User: How can a small binder grip a helical surface where leucine and valine lie among many acidic side chains? The target is a hemerythrin-like domain-containing protein from Rhodospirillales, and the binder is a 67-residue minibinder.

Target: MASKTTGTQADIFARIKTDHDTIRSLLGQAEKANGSGRAVFEELQRELWAHSKVEEGVFYASLKKAKEAKSETIEGLNEHHLINGLLDELNAMKTSDSGWKEKLQVLGELVRHHLDEEEEELFEEARDVLDDSRAAELGSAYADRKQHMMAGLAPL

Starting binder: NDRPLTPEEERLLEEAKADPERHAREMAARVEDPELREEALAMLLEVIEGMSPAEQRRLIREVRARR

Model: It has to cover the greasy side chains without stranding charges away from water. Initially, binder helix 2 lies across target Leu82, Leu86, Val106 and Leu110, helix 1 reaches Glu75, Asn78 and Glu79, and helix 3 touches His81. All structures and binding effects here are computational predictions, with no experimental measurement behind them. Each variant is compared with the baseline, the best design so far.

User: In binder helix 1, His23 rests against target Glu75 and Asn78. What does H23S do?

Model: Predicted binding is improved, and this becomes the baseline. Ser23 hydrogen-bonds to both residues, though binder Val31 loses target Leu110. A small hydroxyl probably suits this polar edge better than a bulky ring.

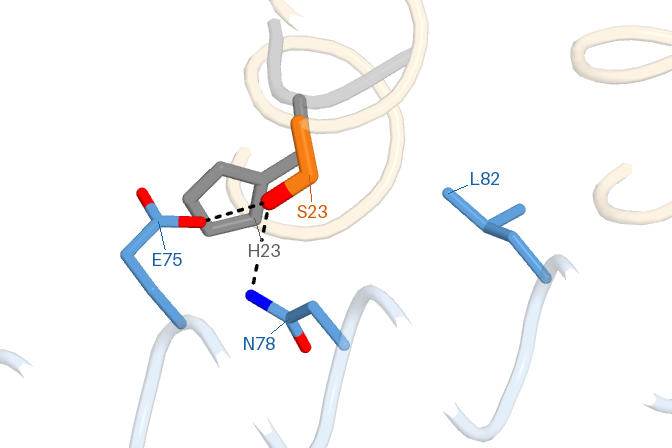
H23S beside target Glu75, Asn78 and Leu82, with the old side chain gray, the new one orange and target residues blue. Only one of the repeated predictions is pictured each time, with dashes for its possible hydrogen bonds; the text follows the consensus of the predictions, so the two can differ.

User: What about A24D, L44F and I48E together? Ala24 grazes target Leu82, Ile48 packs against it, and Leu44 contacts Leu82, Leu86 and Leu110.

Model: The modelled interaction gets much weaker, with no reliable binding arrangement. Acids beside a leucine are plausibly costly, as is a crowding ring, but their effects cannot be separated.

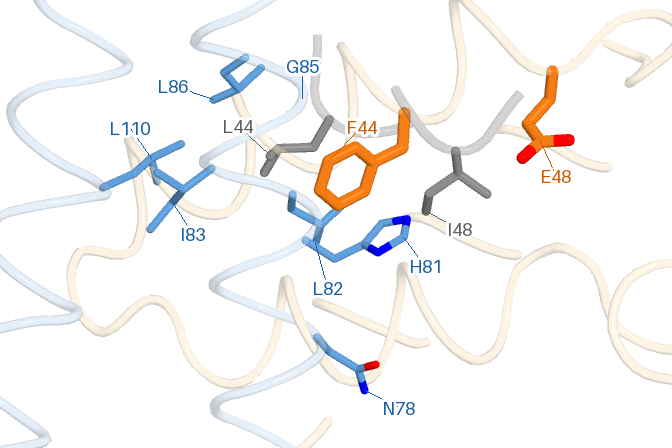
L44F and I48E overlaid on the baseline pose, near target Leu82, Leu86 and Leu110.

User: And A24F alone, at that helix 1 alanine skimming target Leu82?

Model: Predicted binding is sharply reduced, and the binder finds no convincing placement. There may be too little room for a ring, however hydrophobic.

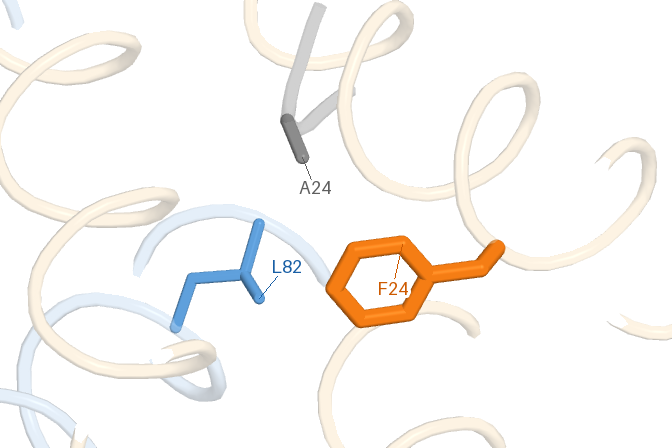
A24F overlaid on the baseline pose, beside target Leu82.

User: Take S23R, R30G and V47Q. Ser23 bonds to target Glu75 and Asn78, Arg30 pairs with Glu79 and Glu117 and touches His113, and Val47 covers Leu82, Gly85 and Leu86.

Model: The modelled interaction is far weaker, and the docking becomes uncertain. Crowding at 23, lost salt bridges, a helix loosened by glycine or a polar amide over leucines could each contribute.

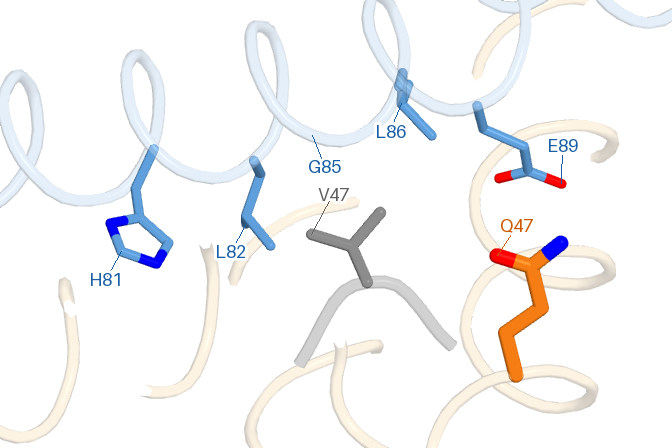
V47Q overlaid on the baseline pose, near target Leu82, Gly85 and Leu86.

User: How about S23R with M27S and A40L? Besides Ser23's hydrogen bonds, this involves Met27, against target Glu79, Leu82, Ile83 and Leu110, and Ala40, against Val106.

Model: Predicted binding is greatly reduced, without a dependable pose. Serine likely leaves a hollow at 27, while arginine and leucine may overfill their sites. No single edit can be blamed.

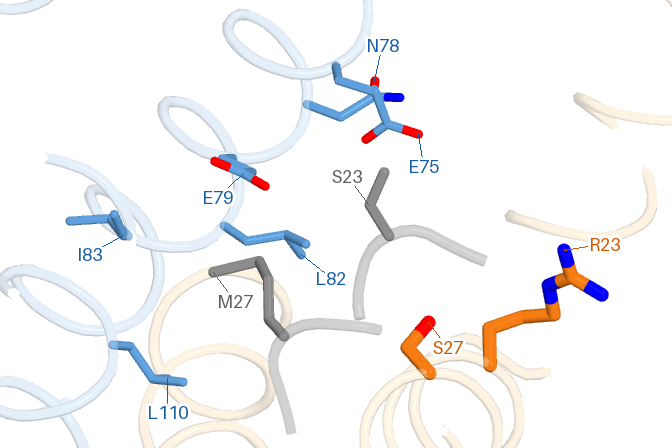
M27S and S23R overlaid on the baseline pose, near target Glu75, Asn78, Leu82 and Leu110.

User: Leu44, in binder helix 2, spans target Leu82, Leu86 and Leu110. What happens with L44I?

Model: The modelled interaction weakens greatly. Ile44 keeps only Leu82, the binder shifts, and Ser23 loses its bond to target Asn78. Isoleucine branches closer to the backbone, so shape seems to matter as well as hydrophobicity.

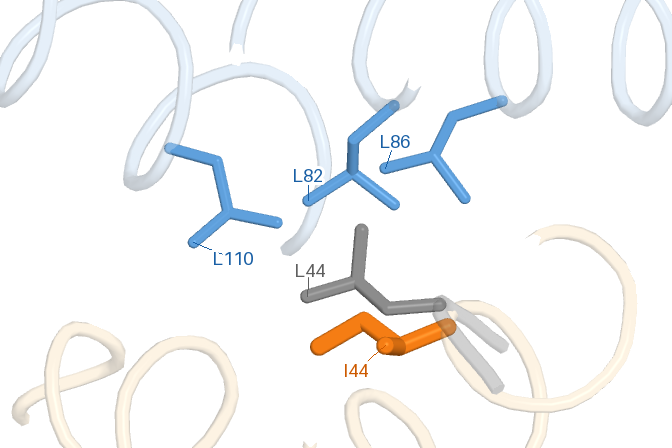
L44I with target Leu82, Leu86 and Leu110.

User: On the same helix, Val47 lies over target Leu82, Gly85 and Leu86. How does V47R fare?

Model: Predicted binding is much reduced, and no trustworthy complex emerges. Despite the acids nearby, a long charged side chain probably fits poorly on this close, nonpolar spot.

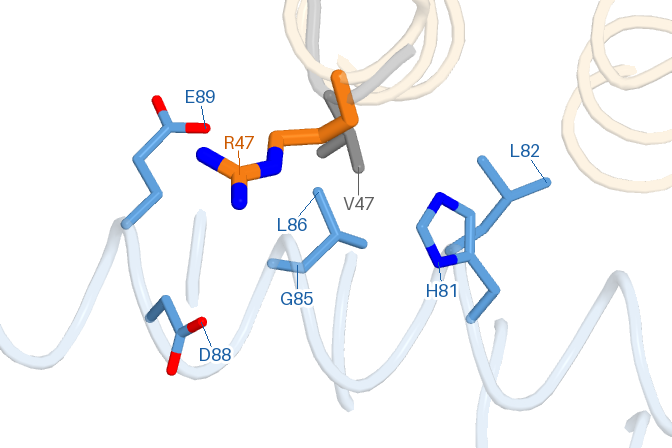
V47R overlaid on the baseline pose, near target Leu82, Gly85, Leu86 and Glu89.

User: Binder Glu46 sits near the like charge of target Glu89. What follows from E46Q?

Model: Predicted binding is essentially unchanged, so the baseline stays. Gln46 makes no lasting contact. Water may already screen the repulsion.

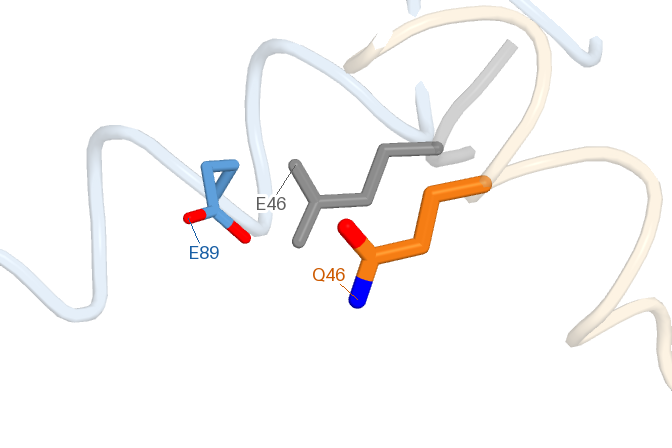
E46Q with target Glu89.

User: Consider M27F, E32R and E55K. Met27 contacts target Glu79, Leu82, Ile83 and Leu110, loop residue Glu32 brushes Glu109, and Glu55 in helix 3 touches His81.

Model: The modelled interaction gets far weaker, leaving the binder's position unresolved. Adding positive charge near an acidic target is evidently no guarantee, though the responsible edit is unclear.

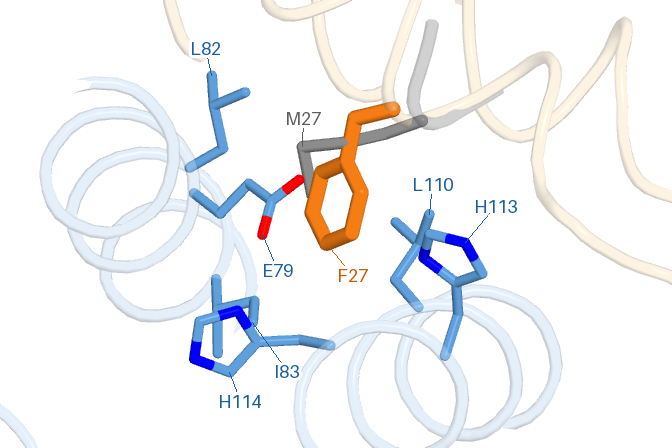
M27F among target Glu79, Leu82, Ile83, Leu110 and His113.

User: What does L44N do, where leucine meets target Leu82, Leu86 and Leu110?

Model: Predicted binding is heavily reduced, with no credible docking. Asparagine is similar in size, but its amide would likely be buried without hydrogen-bond partners.

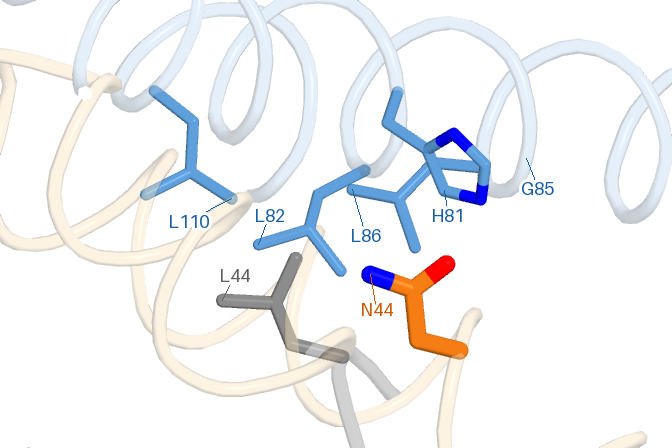
L44N overlaid on the baseline pose, near target Leu82, Leu86 and Leu110.

User: Pro20, in binder helix 1, only just reaches target Asn78 and Leu82. What about P20T?

Model: The modelled interaction gets much stronger, making this the baseline. Thr20 packs against Leu82, and binder Ala24 now does too. Replacing proline may let the helix settle closer, apparently outweighing new proximity of binder Glu55 and Glu62 to target acids.

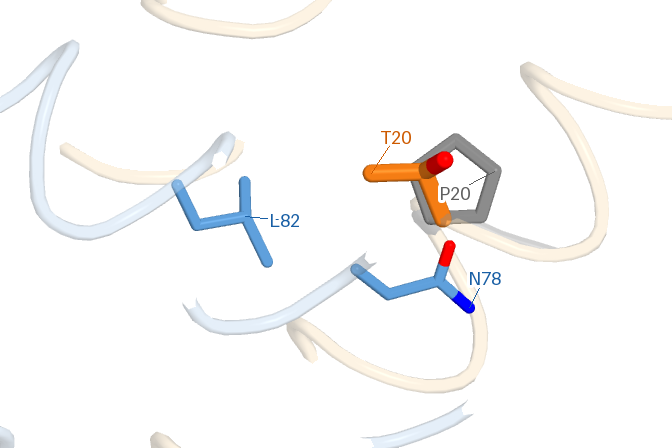
P20T with target Asn78 and Leu82.

User: Now take R22V, S23A and R30K. Arg22 pairs with target Glu75, Ser23 bonds to Glu75 and Asn78, and Arg30 touches His113 and pairs with Glu117.

Model: Predicted binding is about the same, and the edits are not kept. Val22 loses contact, Ala23 grazes Asn78 and Leu82, and Lys30 keeps the salt bridge while adding a backbone hydrogen bond with His113. The lost polar links may be dispensable or compensated. Perhaps smallness matters more at 23 than the hydroxyl.

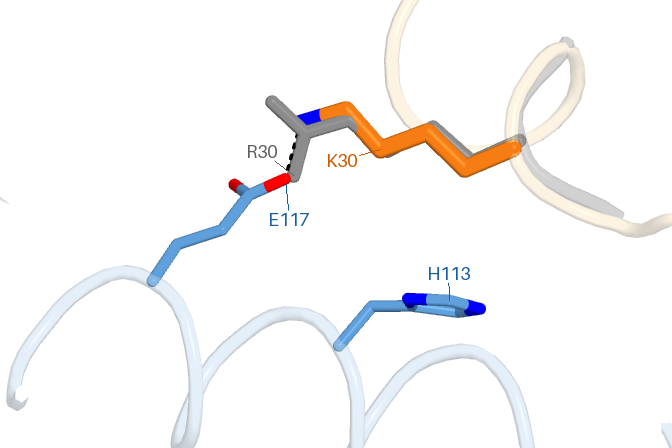
R30K with target His113 and Glu117.

User: What about M27F by itself, replacing the methionine against target Glu79, Leu82, Ile83 and Leu110?

Model: The modelled interaction holds roughly level, so Met27 stays. Phe27 contacts Glu109, Leu110 and His113 instead, while binder Leu44 loses Leu110. This looks like one patch traded for another. The ring is tolerated on this baseline, which cautions against blaming it for the earlier combination.

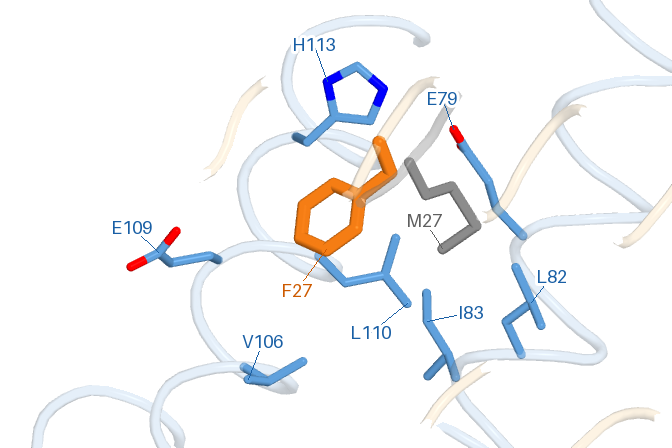
M27F among target Leu82, Glu109, Leu110 and His113.

User: How do E32F, V47T and E62G fare? Glu32 skims target Glu109, and Val47 covers Leu82, Gly85 and Leu86. Glu62 touches Leu77 and hydrogen-bonds to His81, near target Glu56.

Model: Predicted binding is strongly reduced. Phe32 gains Val106, Glu109 and Leu110, but Gly62 loses contact. Thr47 keeps Gly85 and bonds to Glu89, leaving both leucines, and binder Met27 also loses Leu82. Uncovering Leu82 is a plausible cause, although no edit is isolated.

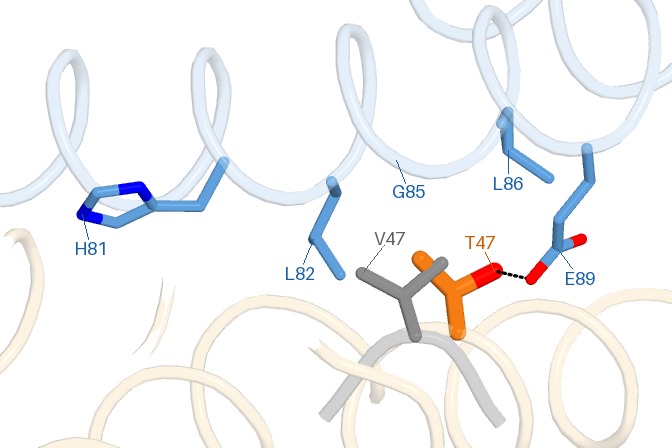
V47T with target Leu82, Gly85, Leu86 and Glu89.

User: What comes of E10R, T20L and M43W? Glu10 has no steady partner, Thr20 touches target Leu82, and Met43 contacts Leu86, Lys103 and Val106.

Model: The modelled interaction gets stronger, and all three enter the baseline. Leu20 spans Asn78, His81 and Leu82. Trp43 lies against Glu102, Lys103 and Val106, while Arg10 stays clear of the target. Broader packing may explain the gain, despite binder Glu39 losing its salt bridge to Lys103, but the credit belongs to the set.

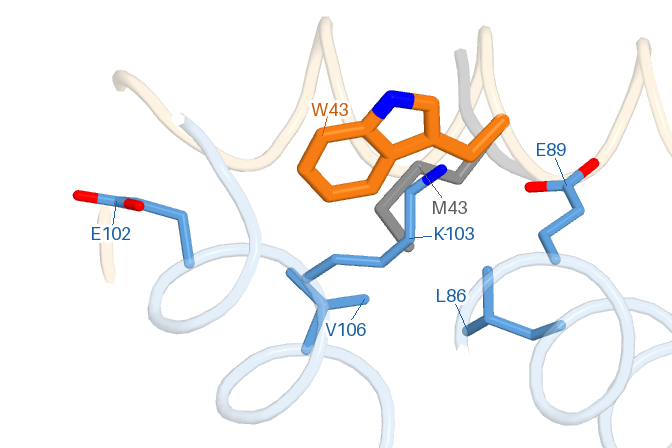
M43W with target Leu86, Glu102, Lys103 and Val106.

User: Leu59, in binder helix 3, leans on target His81. What does L59K do?

Model: Predicted binding is practically unchanged, and Leu59 stays. Lys59 still touches His81, probably through its hydrocarbon stem. Binder Glu55 gains contact with that histidine as Glu62 loses it.

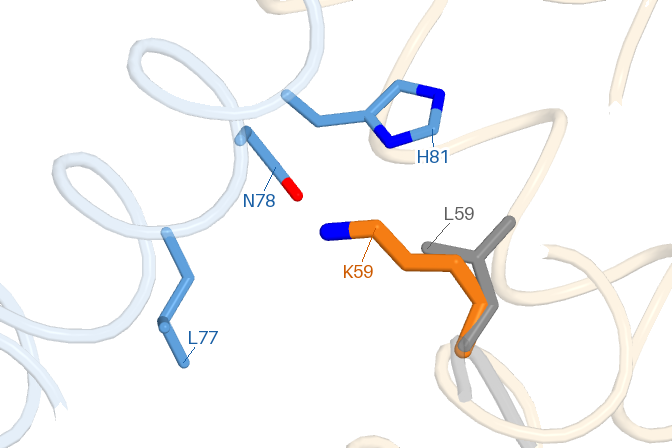
L59K with target Leu77, Asn78 and His81.

User: And M27L, where methionine now contacts target Glu79, Leu82 and Leu110?

Model: The modelled interaction is about as strong as before, so the baseline stands. Leu27 reaches the same residues, suggesting that either nonpolar chain can fill this space.

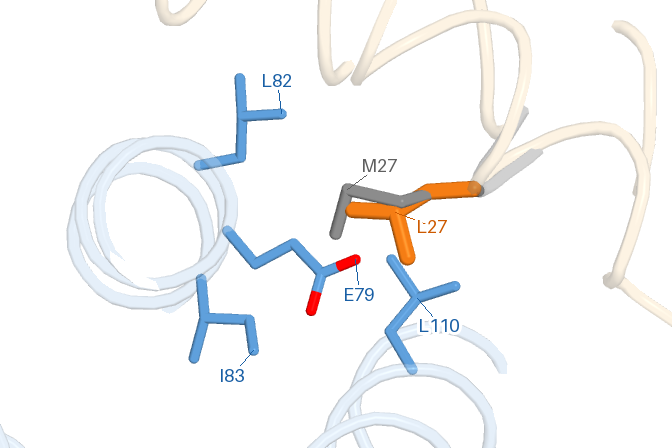
M27L with target Glu79, Leu82, Ile83 and Leu110.

User: Binder Glu26 sits close to another acid, target Glu75. What happens with E26R?

Model: Predicted binding is effectively unchanged, and the edit is not carried forward. Arg26 forms a salt bridge with Glu75, but binder Arg22 loses its own, while Arg30 switches from target Glu79 to Glu117. The charges seem merely to swap partners.

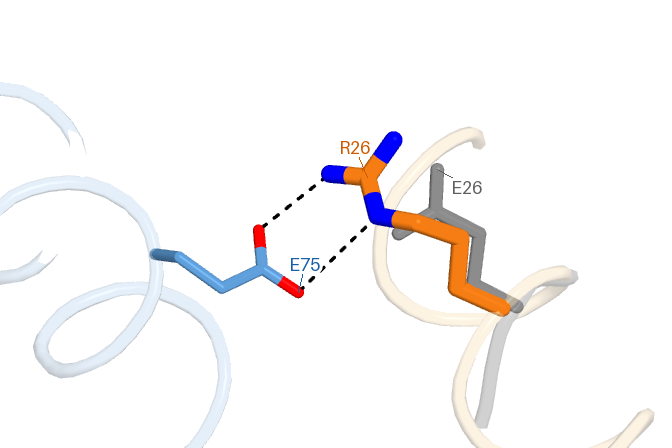
E26R with target Glu75.

User: Which design comes out best, and what does this target want?

Model: The best carries E10R, T20L, H23S and M43W. Its predicted binding is greatly improved over the start, with a confidently modelled interface.

Final binder: NDRPLTPEERRLLEEAKADLERSAREMAARVEDPELREEALAWLLEVIEGMSPAEQRRLIREVRARR

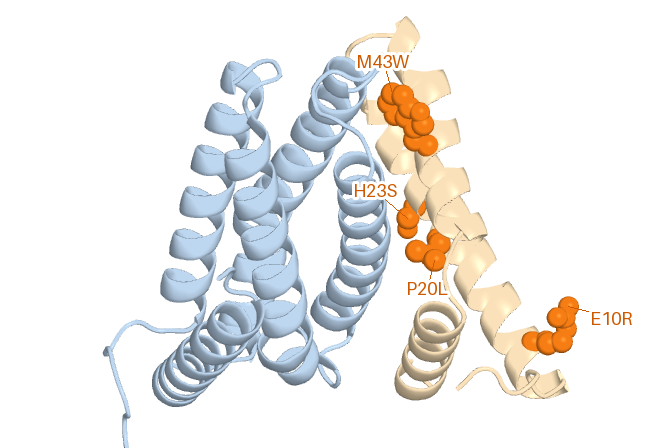
The final complex, with the target pale blue, the binder pale orange and side chains that differ from the start as orange spheres.

The predictions favor well-fitted nonpolar cover over target Leu82, Val106 and Leu110. On the binder, that means leucine at 44 and valine at 47, supported by Ile48, Leu36 and Ala40. Position 20 does better reaching Leu82 with threonine, or with leucine in combination with Trp43 and Arg10. Small residues suit 23 and 24, with serine favored over histidine at 23, while 27 accepts methionine, leucine or phenylalanine.

The predictions disfavor isoleucine or asparagine at 44, arginine at 47 and phenylalanine at 24. Changing charge alone at rim positions 26, 46 or 59 brings no computed gain, so a close fit around target Leu82 appears to matter more than extra charge pairing.